Mutating an antibody Fv against human DDX59

A leucine on a helix, with an aspartate beside it and a glutamate one turn along, is the landmark of this site on DDX59, a probable ATP-dependent RNA helicase.

Target sequence: NVRQIILWVEDPAKKKKLFEILNDKKLFKPPVLVFVDCKLGADLLSEAVQKITGLKSISIHSEKSQIERKNILKGLLEGDYEVVVSTGVLGRGLDLISVRLVVNFDMPSSMDEYVHQIGRVGRLGQNGTAITFINNNSKRLFWDIAKRVKPTGSILPPQLLNSP

Starting Fv: VH: QVQLQESGPGLVKPSQTLSLTCTVSGYTFTDYYIHWVRQAPGQGLEWMGIINPSGGHTSYAQKFKDRLTISKDTSKNQVVLTMTNMDPVDTATYYCARMHLQFSGEYFDYWGHGTLVTVSS VL: DIVMTQTPLSLPVTPGEPASISCRASQSVSRYLAWYQQKPGQAPRLLIYDASNRATGIPPRFSGSGYGTDFTLTINNIESEDAAYYFCQQRSNYPLTFGEGTKVEIK

Predicted starting complex, target first:
Amino acid sequence: NVRQIILWVEDPAKKKKLFEILNDKKLFKPPVLVFVDCKLGADLLSEAVQKITGLKSISIHSEKSQIERKNILKGLLEGDYEVVVSTGVLGRGLDLISVRLVVNFDMPSSMDEYVHQIGRVGRLGQNGTAITFINNNSKRLFWDIAKRVKPTGSILPPQLLNSP
Amino acid sequence: QVQLQESGPGLVKPSQTLSLTCTVSGYTFTDYYIHWVRQAPGQGLEWMGIINPSGGHTSYAQKFKDRLTISKDTSKNQVVLTMTNMDPVDTATYYCARMHLQFSGEYFDYWGHGTLVTVSS
Amino acid sequence: DIVMTQTPLSLPVTPGEPASISCRASQSVSRYLAWYQQKPGQAPRLLIYDASNRATGIPPRFSGSGYGTDFTLTINNIESEDAAYYFCQQRSNYPLTFGEGTKVEIK
């Protein structure tokens, strides 16, 4: 089961909101997987997480070598990292069985990608939470998001519901 | 008060190694990435690579990966670009530019004045 | 590599009138688009980051808009000191890439 939370967060406020989530004892269950839509952004955000929160954080994306990616995934499974910041779908290589929290810092560009990203939570029968930040930049997907999330009973942001 | 200043030779012969230094002041060295960007005469800007000054981690554009090294000296507030096997097509103005690690403004908010490097026999 | 295409490459402008420059990315760069101004013999100066946010000290006559692949820099009430080259730049993917530039000239 995946609890899907949609939060209305403007781009300048996303970092602050992420830090609030990472400091929330009810929500923070390491390791946490954070999805962004930019490789440099993943590098920058993982540095900010480590410096601001003290949590062990690293980025993973396709500009990292295959060896580096393997070492990062090994470290994640062994508990060496508390927060991993990743760009979108890395294909078959990023299968995280024990992830209890996913944060879509950036809304993915398609609902297929959204479903894939939230599917990293709760694998092998574990319960988990997926939190997604949304704003007008993802307006094309508002109908599809509402259609998927509304039946789960989660409260949707009024800004999303009131969009034409 | 924020300043970045490139220094190094203005003329390099083909096949030689270029070494450029970016010296920074007016801010905390470890709070900002340093990027190197070059601009050939009459042409646009070309990104070369990046260094995280607190840990020394680097990433390079693929076209430069085999001959480019970016390093740092925290005690001197310096970042050094080293590029081997220079060719006349590498003639350009070379800039260093900073990028904040933690906050909005993740773009090049301050640049050095640039240094022209001519590669010629 | 993501190709950034600017139009027009040359833009004559009349002081007091608005002007706009288009930047198109070969694939989506989300909001990760900046605009720079470069005067002859000088380094670029940041104008707009994250598509629409003015950098510190930039006059309000400069504005940016867009998301994904299509972006616009607008200069309202053109002043003579606005004559310069203007470049867009994406940071969505490595390597970071720049547009070819637009020369803005007072006419």

That leucine is target Leu44. Binder residues are marked VH or VL, and numbering runs sequentially along each chain. All structures and rankings here are computed, with no measured affinity behind them. Each trial modifies the best design so far, called the template.

1. VH p.Leu101Tyr, in CDR-H3, is inferior to the start by the score. Neither design is placed reliably on the target, so contacts cannot explain the difference.

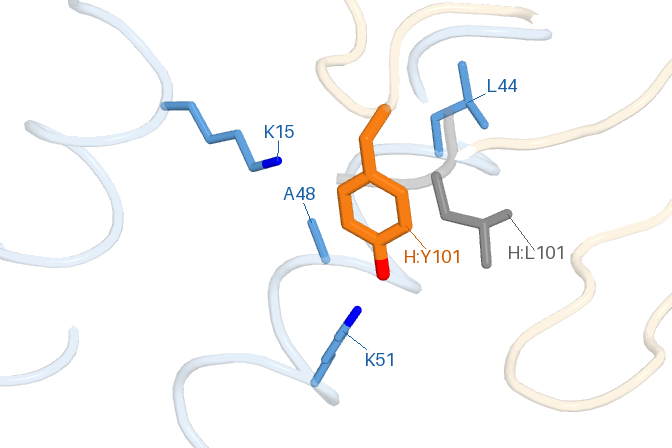
VH p.Leu101Tyr, with the old side chain gray, the new one orange, and target Lys15, Leu44, Ala48 and Lys51 blue. Dashes in these pictures mark polar contacts in a single prediction; some don't hold up in repeat predictions, and the text doesn't count them.

2. VH p.Leu101Trp is far superior by the score and becomes the template. The Fv now has a credible pose, with the tryptophan against target Leu44, Glu47, Ala48, Lys51 and Ile52 and a backbone hydrogen bond to Lys15. The broad indole probably suits the nonpolar part of this helix face.

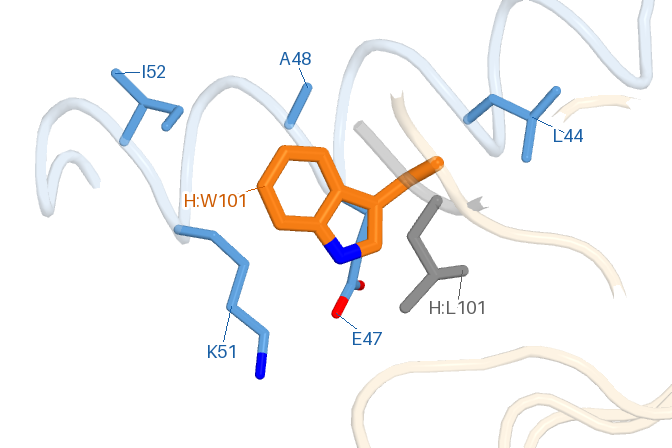
VH p.Leu101Trp with target Leu44, Glu47, Ala48, Lys51 and Ile52.

3. VL p.Tyr32Lys, in CDR-L1, gives a far inferior score. The tyrosine rests on target Asp37 and Cys38 and hydrogen-bonds to Asp37 and Asp106. Lysine might seem a natural partner for those acids, yet the pose becomes uncertain, suggesting that charge cannot replace the ring.

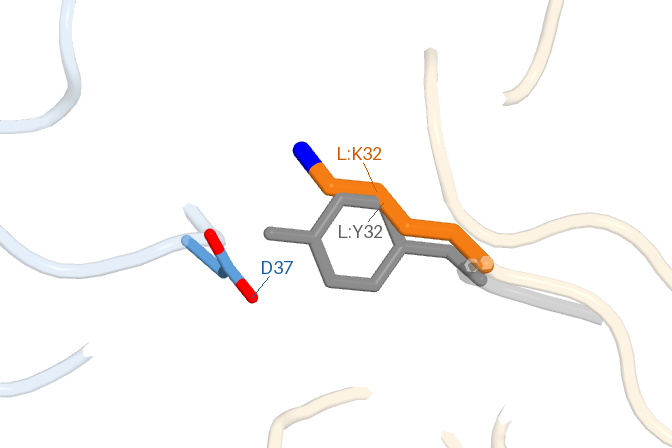
VL p.Tyr32Lys with target Asp37, the old binder overlaid on the new pose.

4. With VL p.Tyr94Ser, in CDR-L3, the design is far inferior. Tyrosine lies against target Lys39, Leu40 and Glu63 and hydrogen-bonds to Asp43. Serine is presumably too short to do either job, and no dependable pose remains.

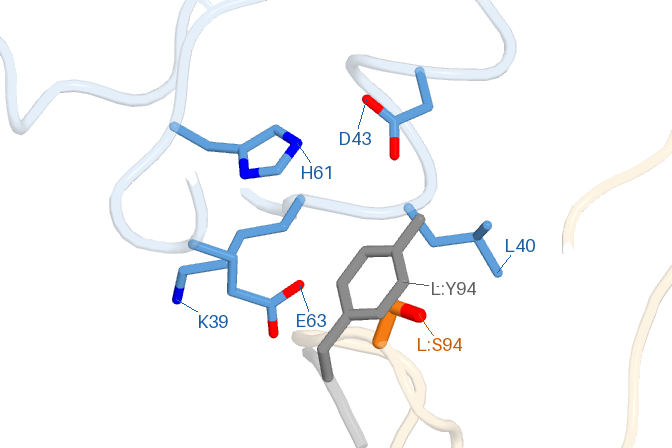
VL p.Tyr94Ser with target Lys39, Leu40, Asp43, His61 and Glu63.

5. VH p.Trp101Asn + VH p.Phe103Gly scores about level with the template, which stays. Asparagine keeps the backbone bond to target Lys15 but packs only against Leu44, and some contacts elsewhere disappear. Glycine forms a backbone hydrogen bond to Lys15, which phenylalanine only grazes, and VH Ser104 meets target Pro12. These gains may offset the losses, so tryptophan is not indispensable in every version of the loop.

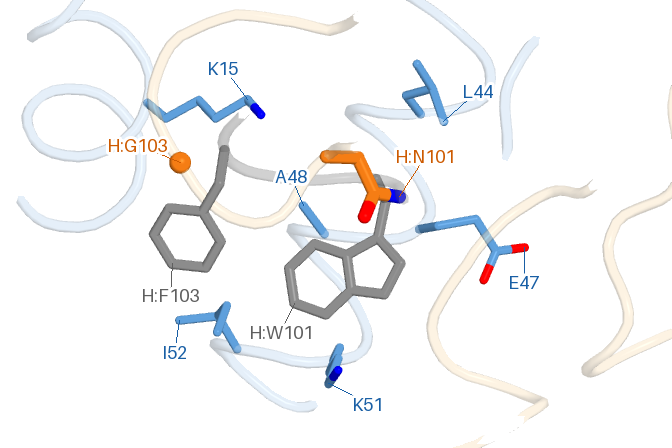
VH p.Trp101Asn + VH p.Phe103Gly with target Lys15, Leu44, Glu47, Ala48, Lys51 and Ile52.

6. VL p.Arg91Met, in CDR-L3, is far inferior by the score. Arginine packs against target Leu40, whereas methionine just brushes Leu40 and Cys38. VH Trp101 also loses its bond to target Lys15, while VH Phe103 reaches target Leu45 and Phe105. Changes this widespread suggest that the arginine helps seat the whole Fv.

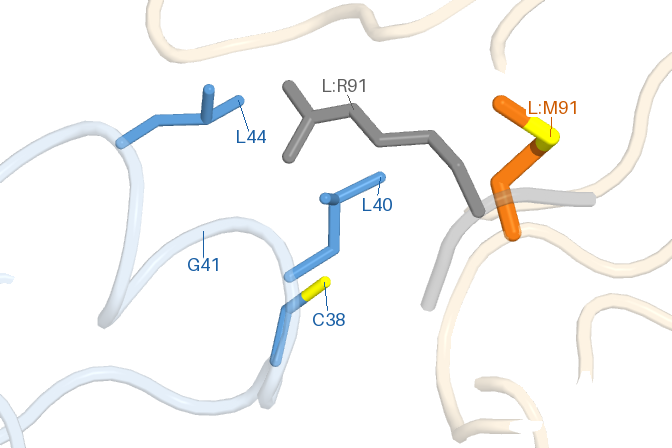
VL p.Arg91Met with target Cys38, Leu40, Gly41 and Leu44.

7. VH p.Tyr33Trp + VL p.Asn93Asp is superior, and both mutations enter the template. In CDR-H1, tryptophan trades a hydrogen bond to the target Asp43 backbone for packing against that residue, keeping Leu44 and Glu47. In CDR-L3, aspartate turns a hydrogen bond with target Lys39 into a salt bridge, although the like charge of Glu63 is close. VH Ser54 also gains a hydrogen bond to target Lys51. Either mutation, or both, could account for the gain.

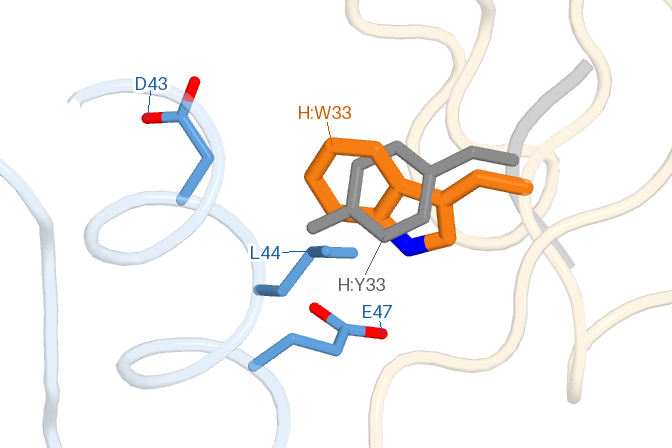
VH p.Tyr33Trp with target Asp43, Leu44 and Glu47.

8. The score for VL p.Arg91Ser is far inferior. Without the arginine lying against target Leu40, the Fv has no trustworthy placement. Since methionine also fares badly, this position may need both length and a charged tip.

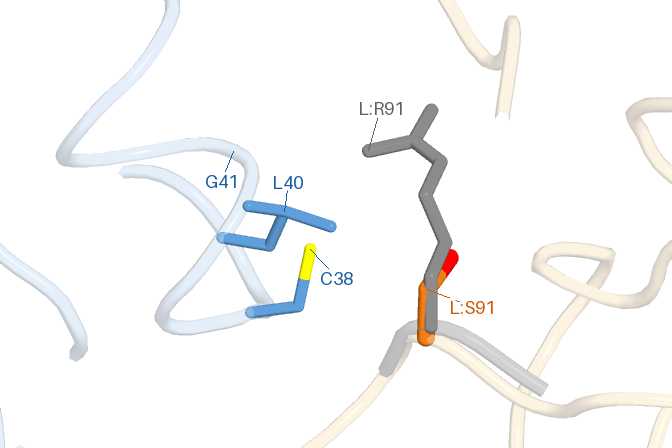
VL p.Arg91Ser with target Cys38, Leu40 and Gly41.

9. VH p.Met99Arg, in CDR-H3, comes out far inferior. Methionine touches target Leu40 and Leu44, while the arginine variant cannot be placed with confidence. Burying a charge against these leucines is the likely cost.

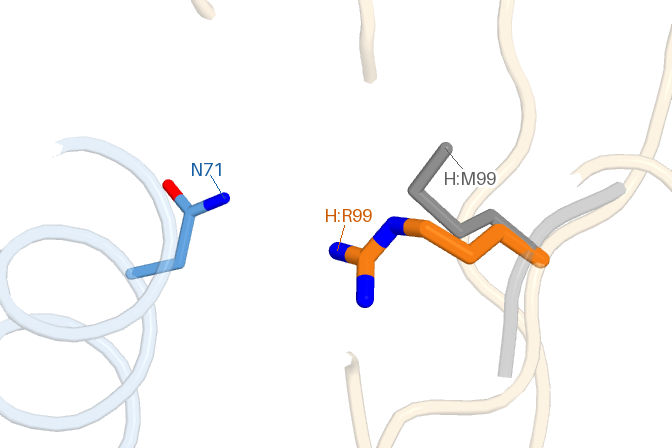
VH p.Met99Arg with target Asn71, the old binder overlaid on the new pose.

10. VH p.Trp33Tyr + VL p.Tyr32Asp is far inferior by the score. The template's rings cover target Asp43, Leu44 and Glu47 from VH and Asp37 and Cys38 from VL, but the variant's pose is unresolved. VH Tyr33 is compatible with earlier poses, so suspicion falls on the new acid, which target Asp37 and Asp106 could repel. The trial does not isolate it.

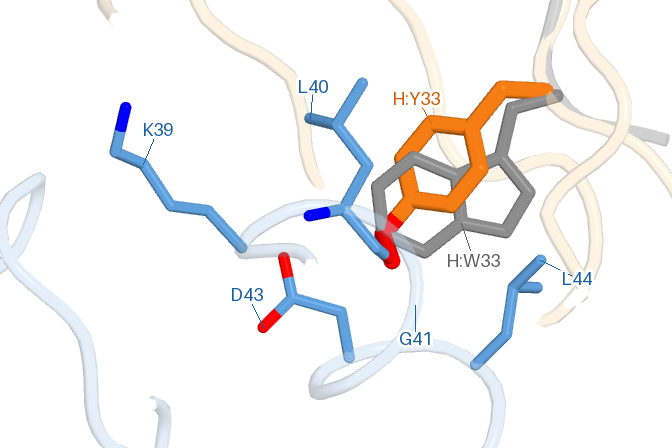
VH p.Trp33Tyr with target Lys39, Leu40, Gly41, Asp43 and Leu44, the old binder overlaid on the new pose.

11. VH p.Met99Leu earns a superior score and is carried forward. Leucine touches target Leu40 and Leu44 just as methionine does, but its branched, less flexible shape may fit better. VH Trp33 now reaches target Leu40 and hydrogen-bonds to Glu47, and VH Trp101 leans on target Lys15. Both tryptophans stop packing against Glu47, and the VH Ser54 bond is lost.

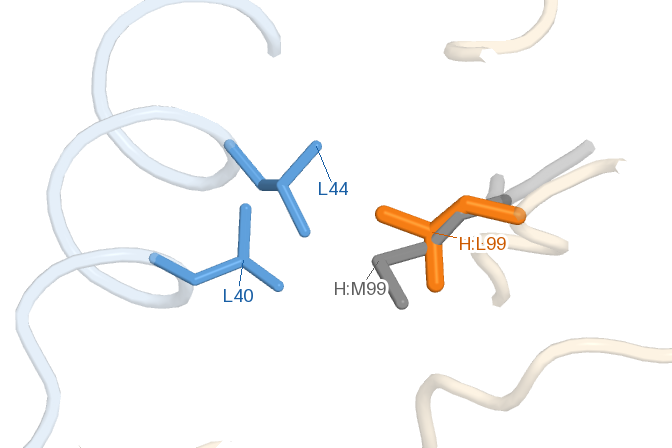
VH p.Met99Leu with target Leu40 and Leu44.

12. VH p.Trp101Tyr is inferior to the template. Tyrosine keeps target Lys15, Leu44 and Ala48 but misses Ile52, and VH Phe103 loses target Lys16. With the rest of this loop unchanged, the smaller ring seems to cover the helix less well.

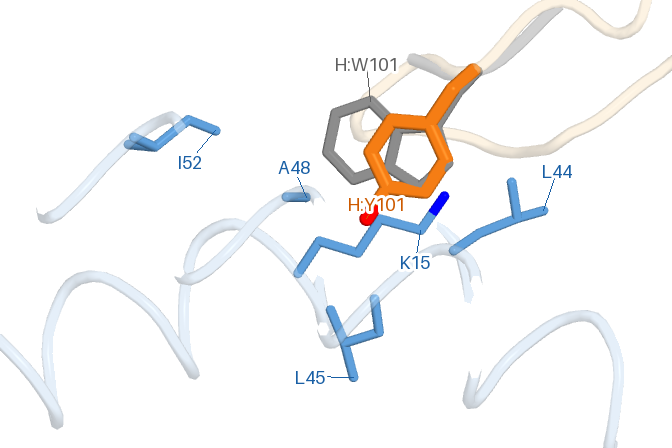
VH p.Trp101Tyr with target Lys15, Leu44, Leu45, Ala48 and Ile52.

13. For VH p.Trp33Phe + VL p.Arg31Lys, the score is inferior. Phenylalanine keeps the packing but cannot hydrogen-bond to target Glu47. In CDR-L1, lysine retains the salt bridge to target Asp11 but drops those to Asp37 and Asp106, which arginine's wider tip spans. New VH contacts with target Lys51 and Glu47 come with reduced CDR-H3 packing. The lost polar bonds plausibly matter, though each mutation's share is unknown.

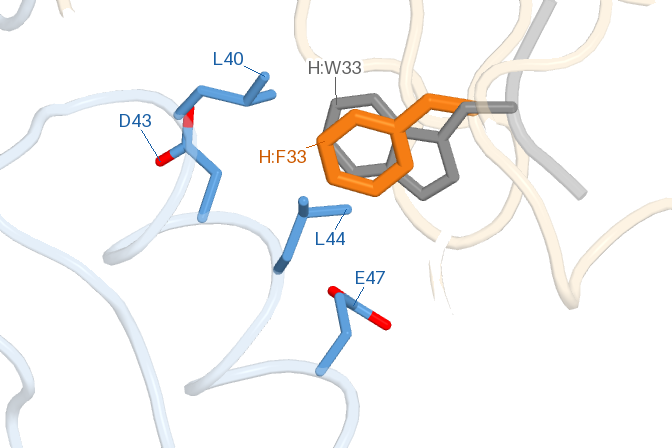
VH p.Trp33Phe with target Leu40, Asp43, Leu44 and Glu47.

14. VL p.Tyr32Phe roughly ties with the template, so tyrosine stays. The ring still rests on target Asp37 and Cys38, while hydrogen bonds to Asp37 from this position and VL Ser30 vanish. The ring therefore appears to matter more than its hydroxyl.

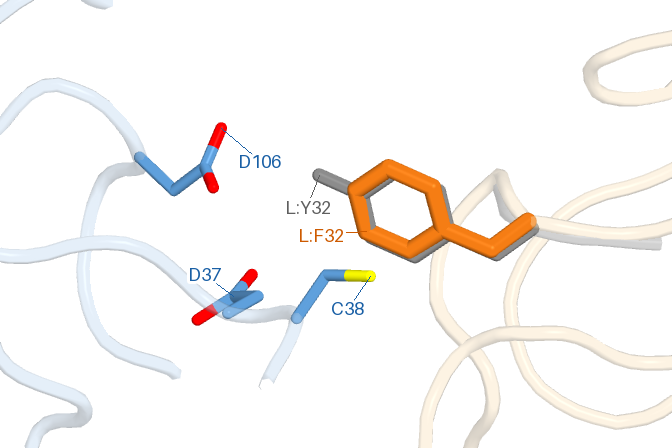
VL p.Tyr32Phe with target Asp37, Cys38 and Asp106.

The best design overall comes from trial 11 and carries VH p.Tyr33Trp + VH p.Met99Leu + VH p.Leu101Trp + VL p.Asn93Asp. It is far superior to the start by the score, with a confidently predicted interface.

Final Fv: VH: QVQLQESGPGLVKPSQTLSLTCTVSGYTFTDYWIHWVRQAPGQGLEWMGIINPSGGHTSYAQKFKDRLTISKDTSKNQVVLTMTNMDPVDTATYYCARLHWQFSGEYFDYWGHGTLVTVSS VL: DIVMTQTPLSLPVTPGEPASISCRASQSVSRYLAWYQQKPGQAPRLLIYDASNRATGIPPRFSGSGYGTDFTLTINNIESEDAAYYFCQQRSDYPLTFGEGTKVEIK

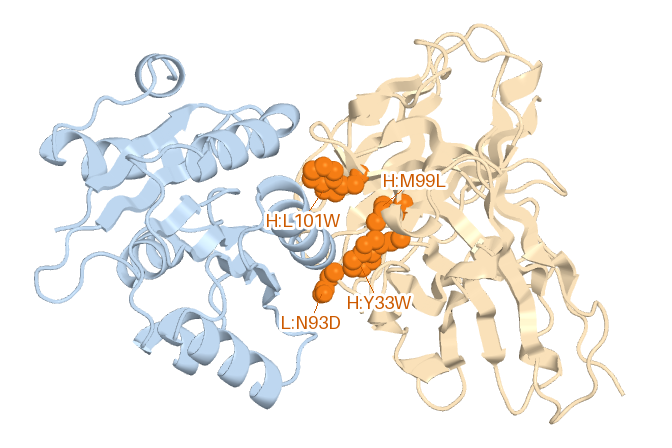
The final complex, with the target pale blue, the binder pale orange and side chains that differ from the start as orange spheres.

For this target, the predictions favor nonpolar cover over Leu40, Leu44, Ala48 and Ile52, supplied by leucine at VH 99 and tryptophan at VH 101. Asparagine at VH 101 is comparable when paired with glycine at VH 103. Tryptophan at VH 33 and aspartate at VL 93, the latter facing target Lys39, are favored as a pair.

On the more polar side, they favor an aromatic ring at VL 32, tyrosine at VL 94, arginine at VL 91 and, less certainly, arginine at VL 31 facing target Asp11, Asp37 and Asp106. They argue against arginine at VH 99, tyrosine at VH 101, shrinking VL 91 or VL 94, and trading the VL 32 ring for a charge, even one that looks complementary.